# An antibody Fv against ribosomal protein uS8

The target is small ribosomal subunit protein uS8 from Rhodopseudomonas palustris: MSTHDPISDLITRIRNAQMRSKSKVSTPGSRMRASVLEVLKSEGYIRGYASVEHPSGRSELEIELKYFDGEPVIREIERVSRPGRRVYASVKNLPRVNNGLGISVLSTPKGIMADHDARDANVGGEVLFTVF

The starting Fv pairs a heavy chain (HC) variable domain with a light chain (LC) variable domain: VH: QITLKESGPTLVKPTQTLTLTCTFSGFSLTAKRMVASWIRQPPGKALEWLALITYYDDTANNPSLKSRLTVTKDTSKNQVVLTMTNMDPVDTATYYCARIGFFFIFIYWGQGTLVTVSS VL: DIQMTQSPSSLSTSVGDRVTITCRASQGINRFLAWYQQKPGKAPKLLIYEASSLRSGVASRFSGSGSGTDFTFTISSLQPEDVATYFCQQSSKGTYTFGQGTKLEIK

The predicted pose of the binder on its target:
Amino acid sequence: MSTHDPISDLITRIRNAQMRSKSKVSTPGSRMRASVLEVLKSEGYIRGYASVEHPSGRSELEIELKYFDGEPVIREIERVSRPGRRVYASVKNLPRVNNGLGISVLSTPKGIMADHDARDANVGGEVLFTVF
Amino acid sequence: QITLKESGPTLVKPTQTLTLTCTFSGFSLTAKRMVASWIRQPPGKALEWLALITYYDDTANNPSLKSRLTVTKDTSKNQVVLTMTNMDPVDTATYYCARIGFFFIFIYWGQGTLVTVSS
Amino acid sequence: DIQMTQSPSSLSTSVGDRVTITCRASQGINRFLAWYQQKPGKAPKLLIYEASSLRSGVASRFSGSGSGTDFTFTISSLQPEDVATYFCQQSSKGTYTFGQGTKLEIK
């Protein structure tokens, strides 16, 4: 099911599932969601994700959540840019999250990536959310 | 097995610059979410966080000491280096390097090295 | 900067007694607090993280509770090997502050 803000929906699903100590959570399939999940996986915030195709032709992404000693490794995950109030940053103005202990996830002309990867690629973009 | 070892001088004169090296074994400084940190403890006193450096070279220093501290790393030697300028006798302490784990806790510590600052 | 005030600064009690140490933050730090044990000549050892989560391999007589600004560390039944100094540590906002420590001794 599409929402007005699919990134906010994804973030909320992850947060709620972690509060209940679930090992997995599903979200509607999309290229944007998969790209966001790839960043979360590569940065060590989730164990992984997989595409699940239903007989109806609808696809889902099944997210494997990550825990340390039974506690979710994502401490906070917060939407930044949203419909009605977009937030953009240049490389020069891209702030560090908690002194570099967290990340911002950006949508850039070169793809969705973490803030440190955006700096390496010298691209700015829309700041989607932060995670810590 | 992850181990950390501090090395450097044990005696420094006032105004001199201290350079300490932390060598990591059993883990790479380039690993995702790898964060190295320096902490000190004056004899009989509280621990004081000094600085950190991430696998992608972001750094943060304790605000009360920020201009005196520099943290760098040498990934080829798997080492993190602390430089602290203008040493004073009040900086006499045991200096620890540590790895910051999930939840930003200090799970792995070196054994520490005592640095005495006196004339 | 977030100050951590720990009390008491020292405590002397008997084997088998319940020990309680408190830590207060100068501003809200959610549950982002850890407790460490430090024996003389050694680096600190993590016992509790995220206010109440017991580190794997740590004895169950250790526990923690609290959120916001007020936190409590408890040893349910003191053992001889628990003689040490105990520190709290906050990790809110990308900086780290330690309490001044509580020296625990046996009568």

The site on uS8 offers nonpolar surface at F68 and V73, and at L101 and F132. Around these lie the acidic E43, D69, E71 and E76, the basic R75 and R96, and polar residues such as N99 and H116.

Antibody residues always carry the prefix HC or LC and are numbered sequentially along each chain; residues without a prefix belong to the target. All structures and effects on binding come from computation, not measurement.

## The heavy-chain loops

The mutant HC T59W leaves predicted affinity about the same. The threonine, in CDR-H2, has no lasting contact with the target, and even the much larger tryptophan only grazes R96. The starting Fv remains the parent, the best design so far, against which each mutant is compared.

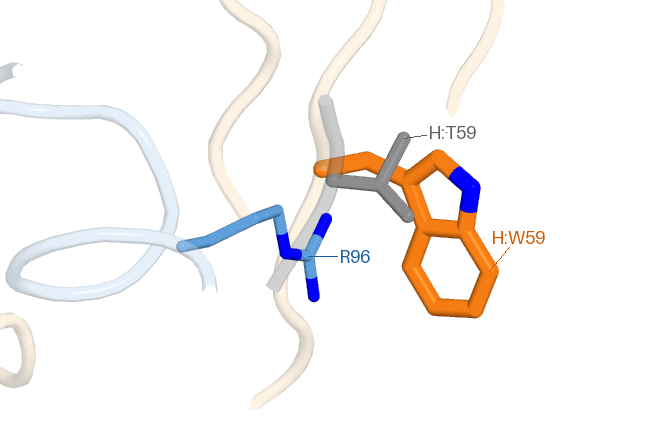
HC T59W near R96, with the old side chain in gray, the new one in orange and the target in blue. Here and below, any dashes link polar atoms that lie close in one sampled model; the text goes by what most predictions agree on, which may be fewer bonds.

With HC R33F in CDR-H1, predicted binding is essentially unchanged. Phenylalanine still lies against E43 and G44 but gives up the arginine's contact with Y45 and its hydrogen bond to the G44 backbone. Hydrogen bonds from HC Y55 and HC Y56 rearrange, which may compensate. The parent is kept.

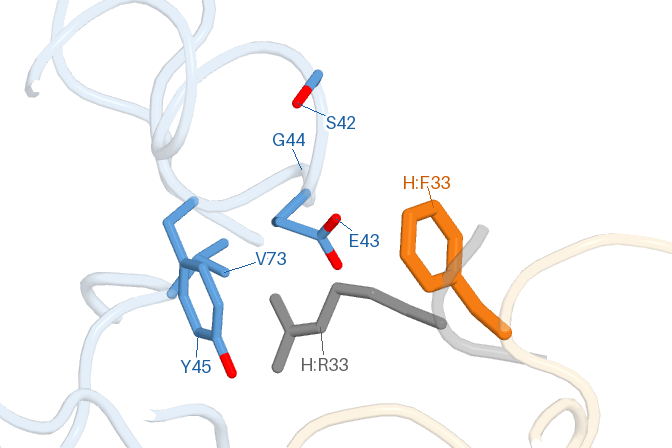
HC R33F with target residues E43, G44 and Y45.

HC V35I, also in CDR-H1, makes no appreciable difference to predicted affinity and is set aside. Both branched side chains rest on L101, and the extra carbon finds no new partner.

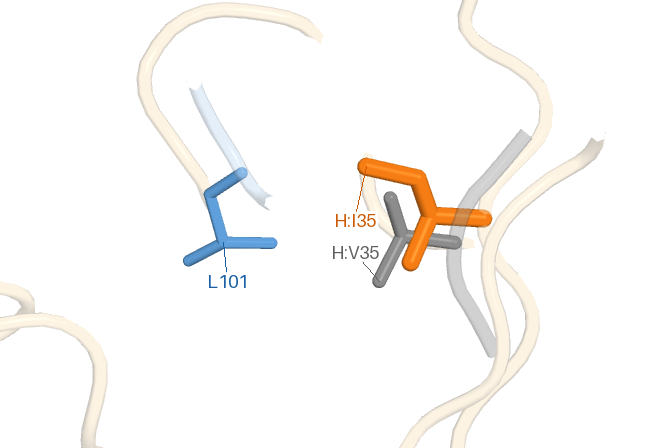
HC V35I beside target residue L101.

In CDR-H3, HC F103W holds predicted binding level with the parent. Tryptophan keeps the packing against F68 and E71 and the main-chain hydrogen bond to R75. It trades packing at P72 and V73 for a hydrogen bond to the P72 backbone, apparently an even exchange, and is not adopted.

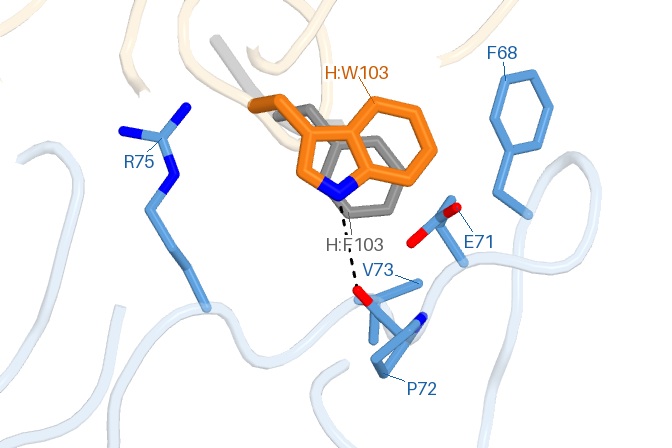
HC F103W among target residues F68, E71, P72, V73 and R75.

Predicted affinity stays about the same with HC T59Y. Like the threonine, tyrosine forms no persistent contact with uS8. Nearby, the hydrogen bonds from HC Y55 to E43 and from HC Y56 to the G100 backbone disappear at no evident cost. The parent stands.

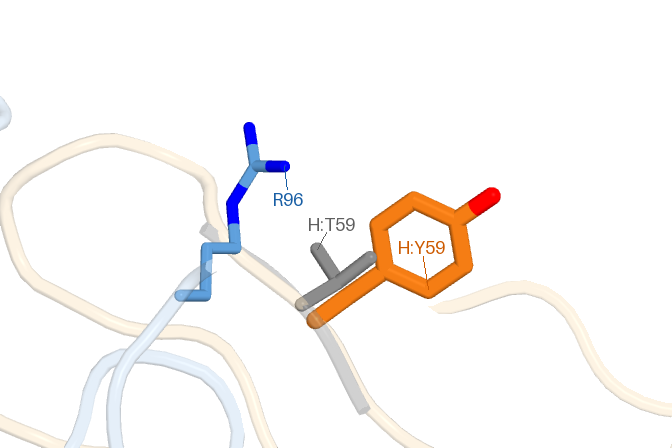
HC T59Y with target residue R96.

## Around target residues F68 and D69

LC R55Y, in CDR-L2, has little effect on predicted binding and is not retained. The arginine forms a salt bridge with D69, whereas tyrosine merely brushes it. Ion pairs can contribute little overall because both partners must shed water, which may be the case here.

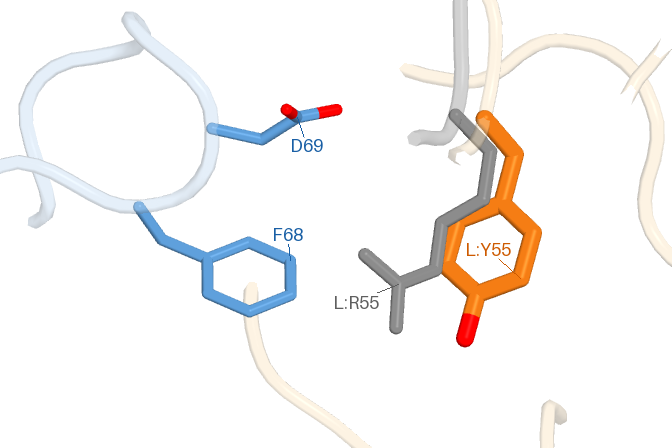
LC R55Y beside target residues F68 and D69.

With HC F103L, predicted affinity increases greatly. Leucine preserves the contacts with F68, E71 and V73 and the main-chain hydrogen bond to R75, while letting go of P72. The gains appear elsewhere: HC F102 now meets K66, HC I105 reaches F68, and LC R31 forms a salt bridge with E71. Since phenylalanine and tryptophan perform alike, a plausible reading is that a smaller, aliphatic side chain lets the neighboring residues settle against the target in a way neither aromatic does. This mutant becomes the parent.

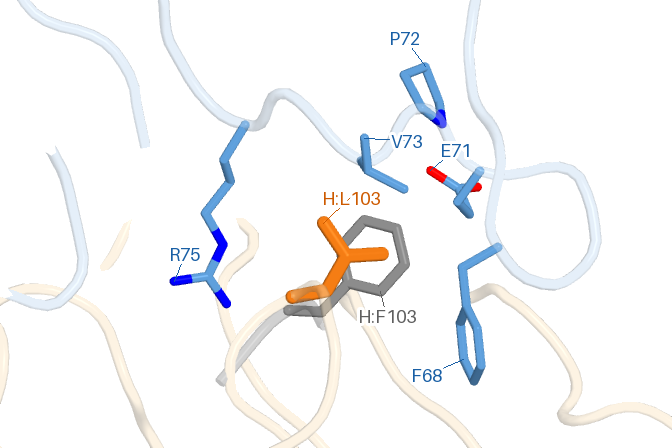
HC F103L among target residues F68, E71, P72, V73 and R75.

## CDR-L1 and target residue E76

Predicted binding is stronger with LC F32Y. The ring lies against R75 and E76 both before and after the substitution, and the added hydroxyl donates a hydrogen bond to E76. Gaining a polar partner without sacrificing packing probably explains the improvement, although a hydrogen bond from HC Y55 to H116 also appears. The substitution is carried forward.

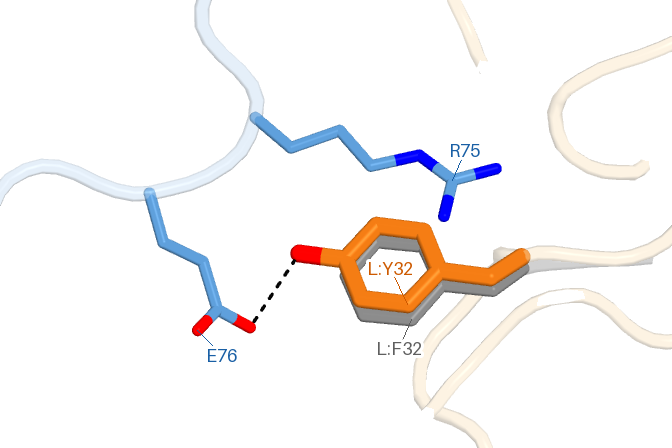
LC F32Y beside target residues R75 and E76.

LC N30K roughly matches the new parent in predicted affinity. Asparagine makes only glancing contact with E76, while lysine reaches it in a salt bridge. The cost of desolvating and ordering a flexible side chain may cancel the attraction, and the asparagine stays.

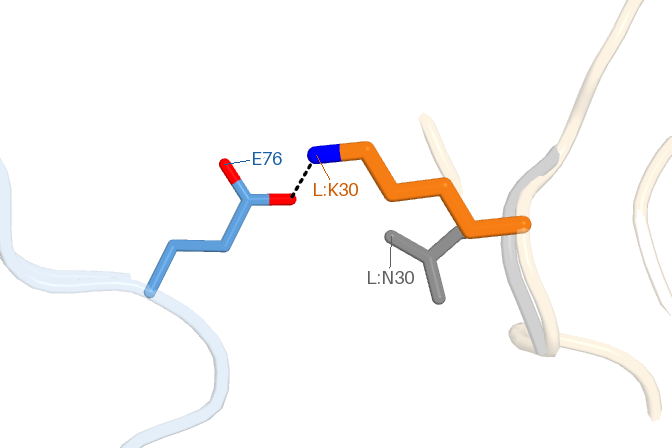
LC N30K beside target residue E76.

## The target's F68 and V73 surface

The CDR-H3 substitution HC F102E leaves predicted binding much as it is. Glutamate still lies along F68 and V73, and it replaces the ring's packing against K66 with a salt bridge. HC R33 meanwhile moves its hydrogen bond from the G44 backbone to Y45. An aromatic ring seems unnecessary here, but the parent is unchanged.

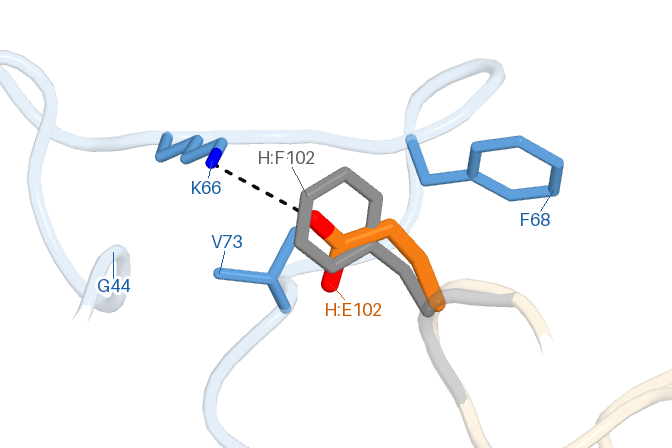
HC F102E with target residues K66, F68 and V73.

In the framework, LC Y49A produces no clear change in predicted affinity. Alanine loses the tyrosine's packing against F68, D69 and E71 and its hydrogen bond to the F68 backbone. HC L103 also parts from V73, LC S56 loses its hydrogen bond to D69, and LC E50 approaches the like-charged E71. The contacts do not explain why so much is tolerated. The parent keeps its tyrosine.

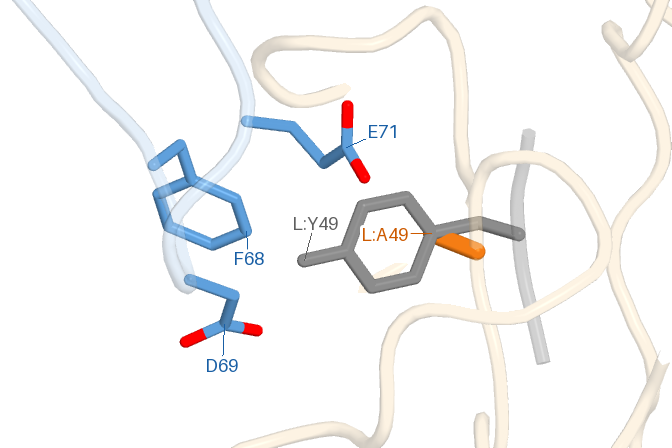
LC Y49A with target residues F68, D69 and E71.

For HC I107M in CDR-H3, predicted binding is comparable to the parent's. Branched isoleucine and flexible methionine both supply nonpolar surface to F68, seemingly equally well, so isoleucine remains.

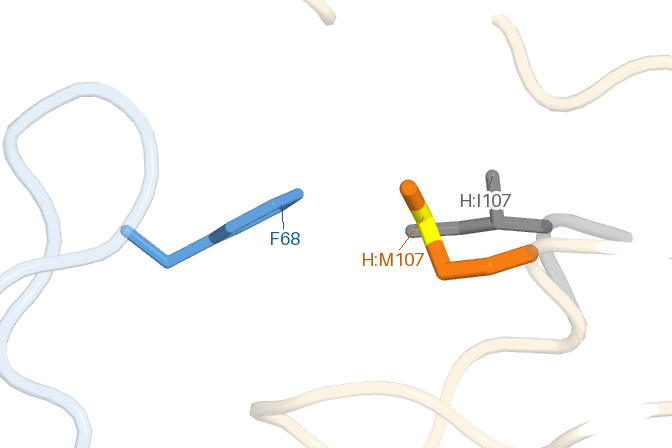
HC I107M beside target residue F68.

## The target's L101 loop and its surroundings

Predicted affinity increases with LC Y96F in CDR-L3. Either ring sits against L101, so the contacts alone do not account for the gain. One possibility is that the tyrosine hydroxyl is poorly accommodated beside a nonpolar leucine, and that removing it lowers the cost of burial. The substitution joins the parent.

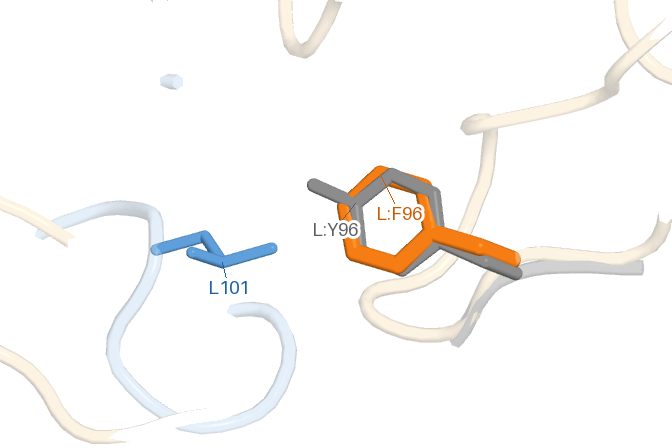
LC Y96F beside target residue L101.

A mutant combining HC L52F and HC Y56S in CDR-H2 with HC F102N in CDR-H3 shows stronger predicted binding. HC F52 keeps the contact with L101 and extends to N99. HC S56 still touches H116 but lacks the tyrosine's hydrogen bond to the G100 backbone. HC N102 retains V73 while releasing K66 and F68, and HC K32 loses contact with S42. Broader packing on the L101 loop may outweigh these losses, but no substitution is tested alone, so none can take the credit. All three pass into the parent.

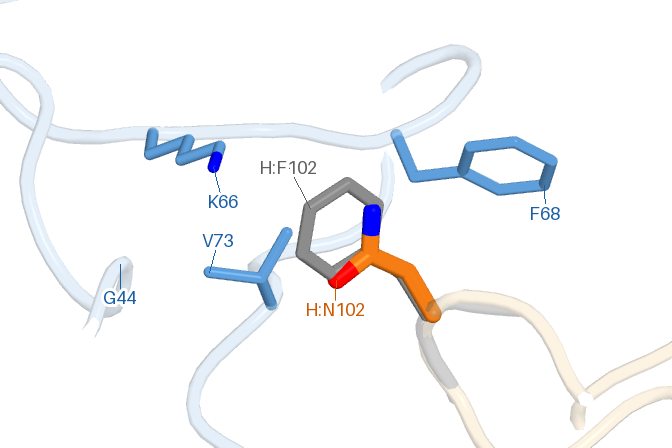
HC F102N with target residues G44, K66, F68 and V73.

## Backbone contacts from the light chain

LC S56R, in CDR-L2, leaves predicted affinity effectively unchanged. The main-chain hydrogen bond to D69 persists, and arginine adds a salt bridge to the same residue. Together with LC R55Y, this suggests that charge pairing with D69 counts for little. The serine is kept.

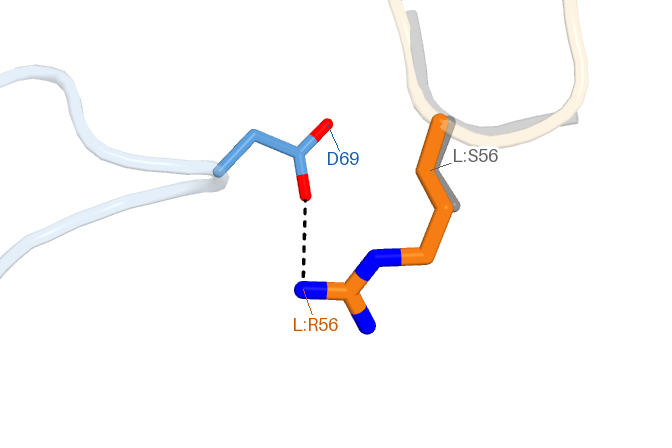
LC S56R beside target residue D69.

With LC G94Q in CDR-L3, predicted binding is much weaker. Glutamine keeps the main-chain hydrogen bond to N99 and adds packing against N98 and N99. Elsewhere, however, LC Y32 loses both its packing and its hydrogen bond with E76, HC L103 leaves V73, and LC E50 nears the like-charged E71. The changes at V73 and E71 also occur without penalty in LC Y49A, so they are unlikely to be the whole cause. Glycine may permit a close approach or a loop shape that glutamine disrupts. The parent is retained.

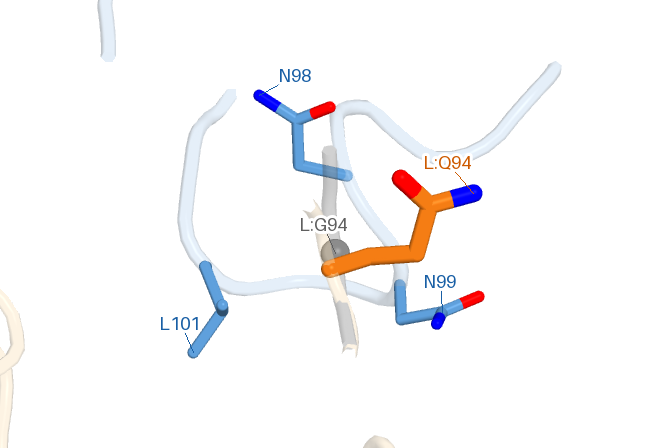
LC G94Q with target residues N98, N99 and L101.

## What the uS8 site asks of a binder

The best design of the series carries HC L52F, HC Y56S, HC F102N, HC F103L, LC F32Y and LC Y96F, and its predicted binding is far stronger than that of the starting Fv.

Its sequence is: VH: QITLKESGPTLVKPTQTLTLTCTFSGFSLTAKRMVASWIRQPPGKALEWLAFITYSDDTANNPSLKSRLTVTKDTSKNQVVLTMTNMDPVDTATYYCARIGNLFIFIYWGQGTLVTVSS VL: DIQMTQSPSSLSTSVGDRVTITCRASQGINRYLAWYQQKPGKAPKLLIYEASSLRSGVASRFSGSGSGTDFTFTISSLQPEDVATYFCQQSSKGTFTFGQGTKLEIK

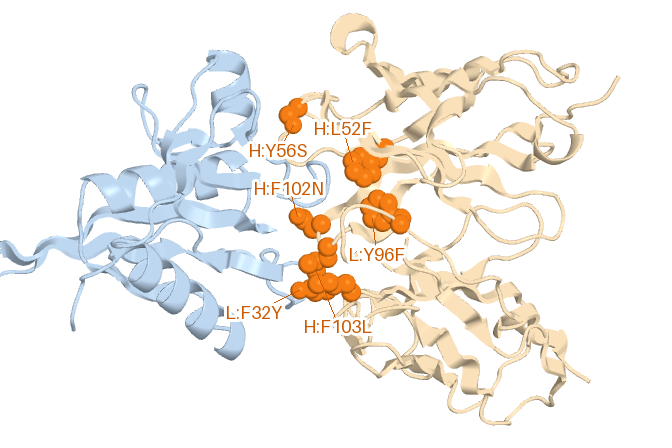
The whole final complex, with uS8 in pale blue, the Fv in pale orange and the side chains that differ from the start as orange spheres.

The predictions favor well-fitted nonpolar side chains on both hydrophobic surfaces. Against F68 and V73, they prefer leucine at HC 103 to phenylalanine or tryptophan. Against L101, they prefer phenylalanine to tyrosine at LC 96. HC F52, HC S56 and HC N102 are favored as a set.

Among polar contacts, they favor tyrosine at LC 32, with its ring against R75 and its hydroxyl bonded to E76. In the model, R75 is also held by the aromatic HC F104, the acidic LC E50 and the hydrogen-bonding LC S91, although no mutant tests these positions.

The predictions offer little reward for new salt bridges to K66, D69 or E76, or for large aromatics at HC 59. They favor keeping glycine at LC 94, beside N99, and avoiding glutamine there, whose added local contacts come with losses elsewhere in the interface.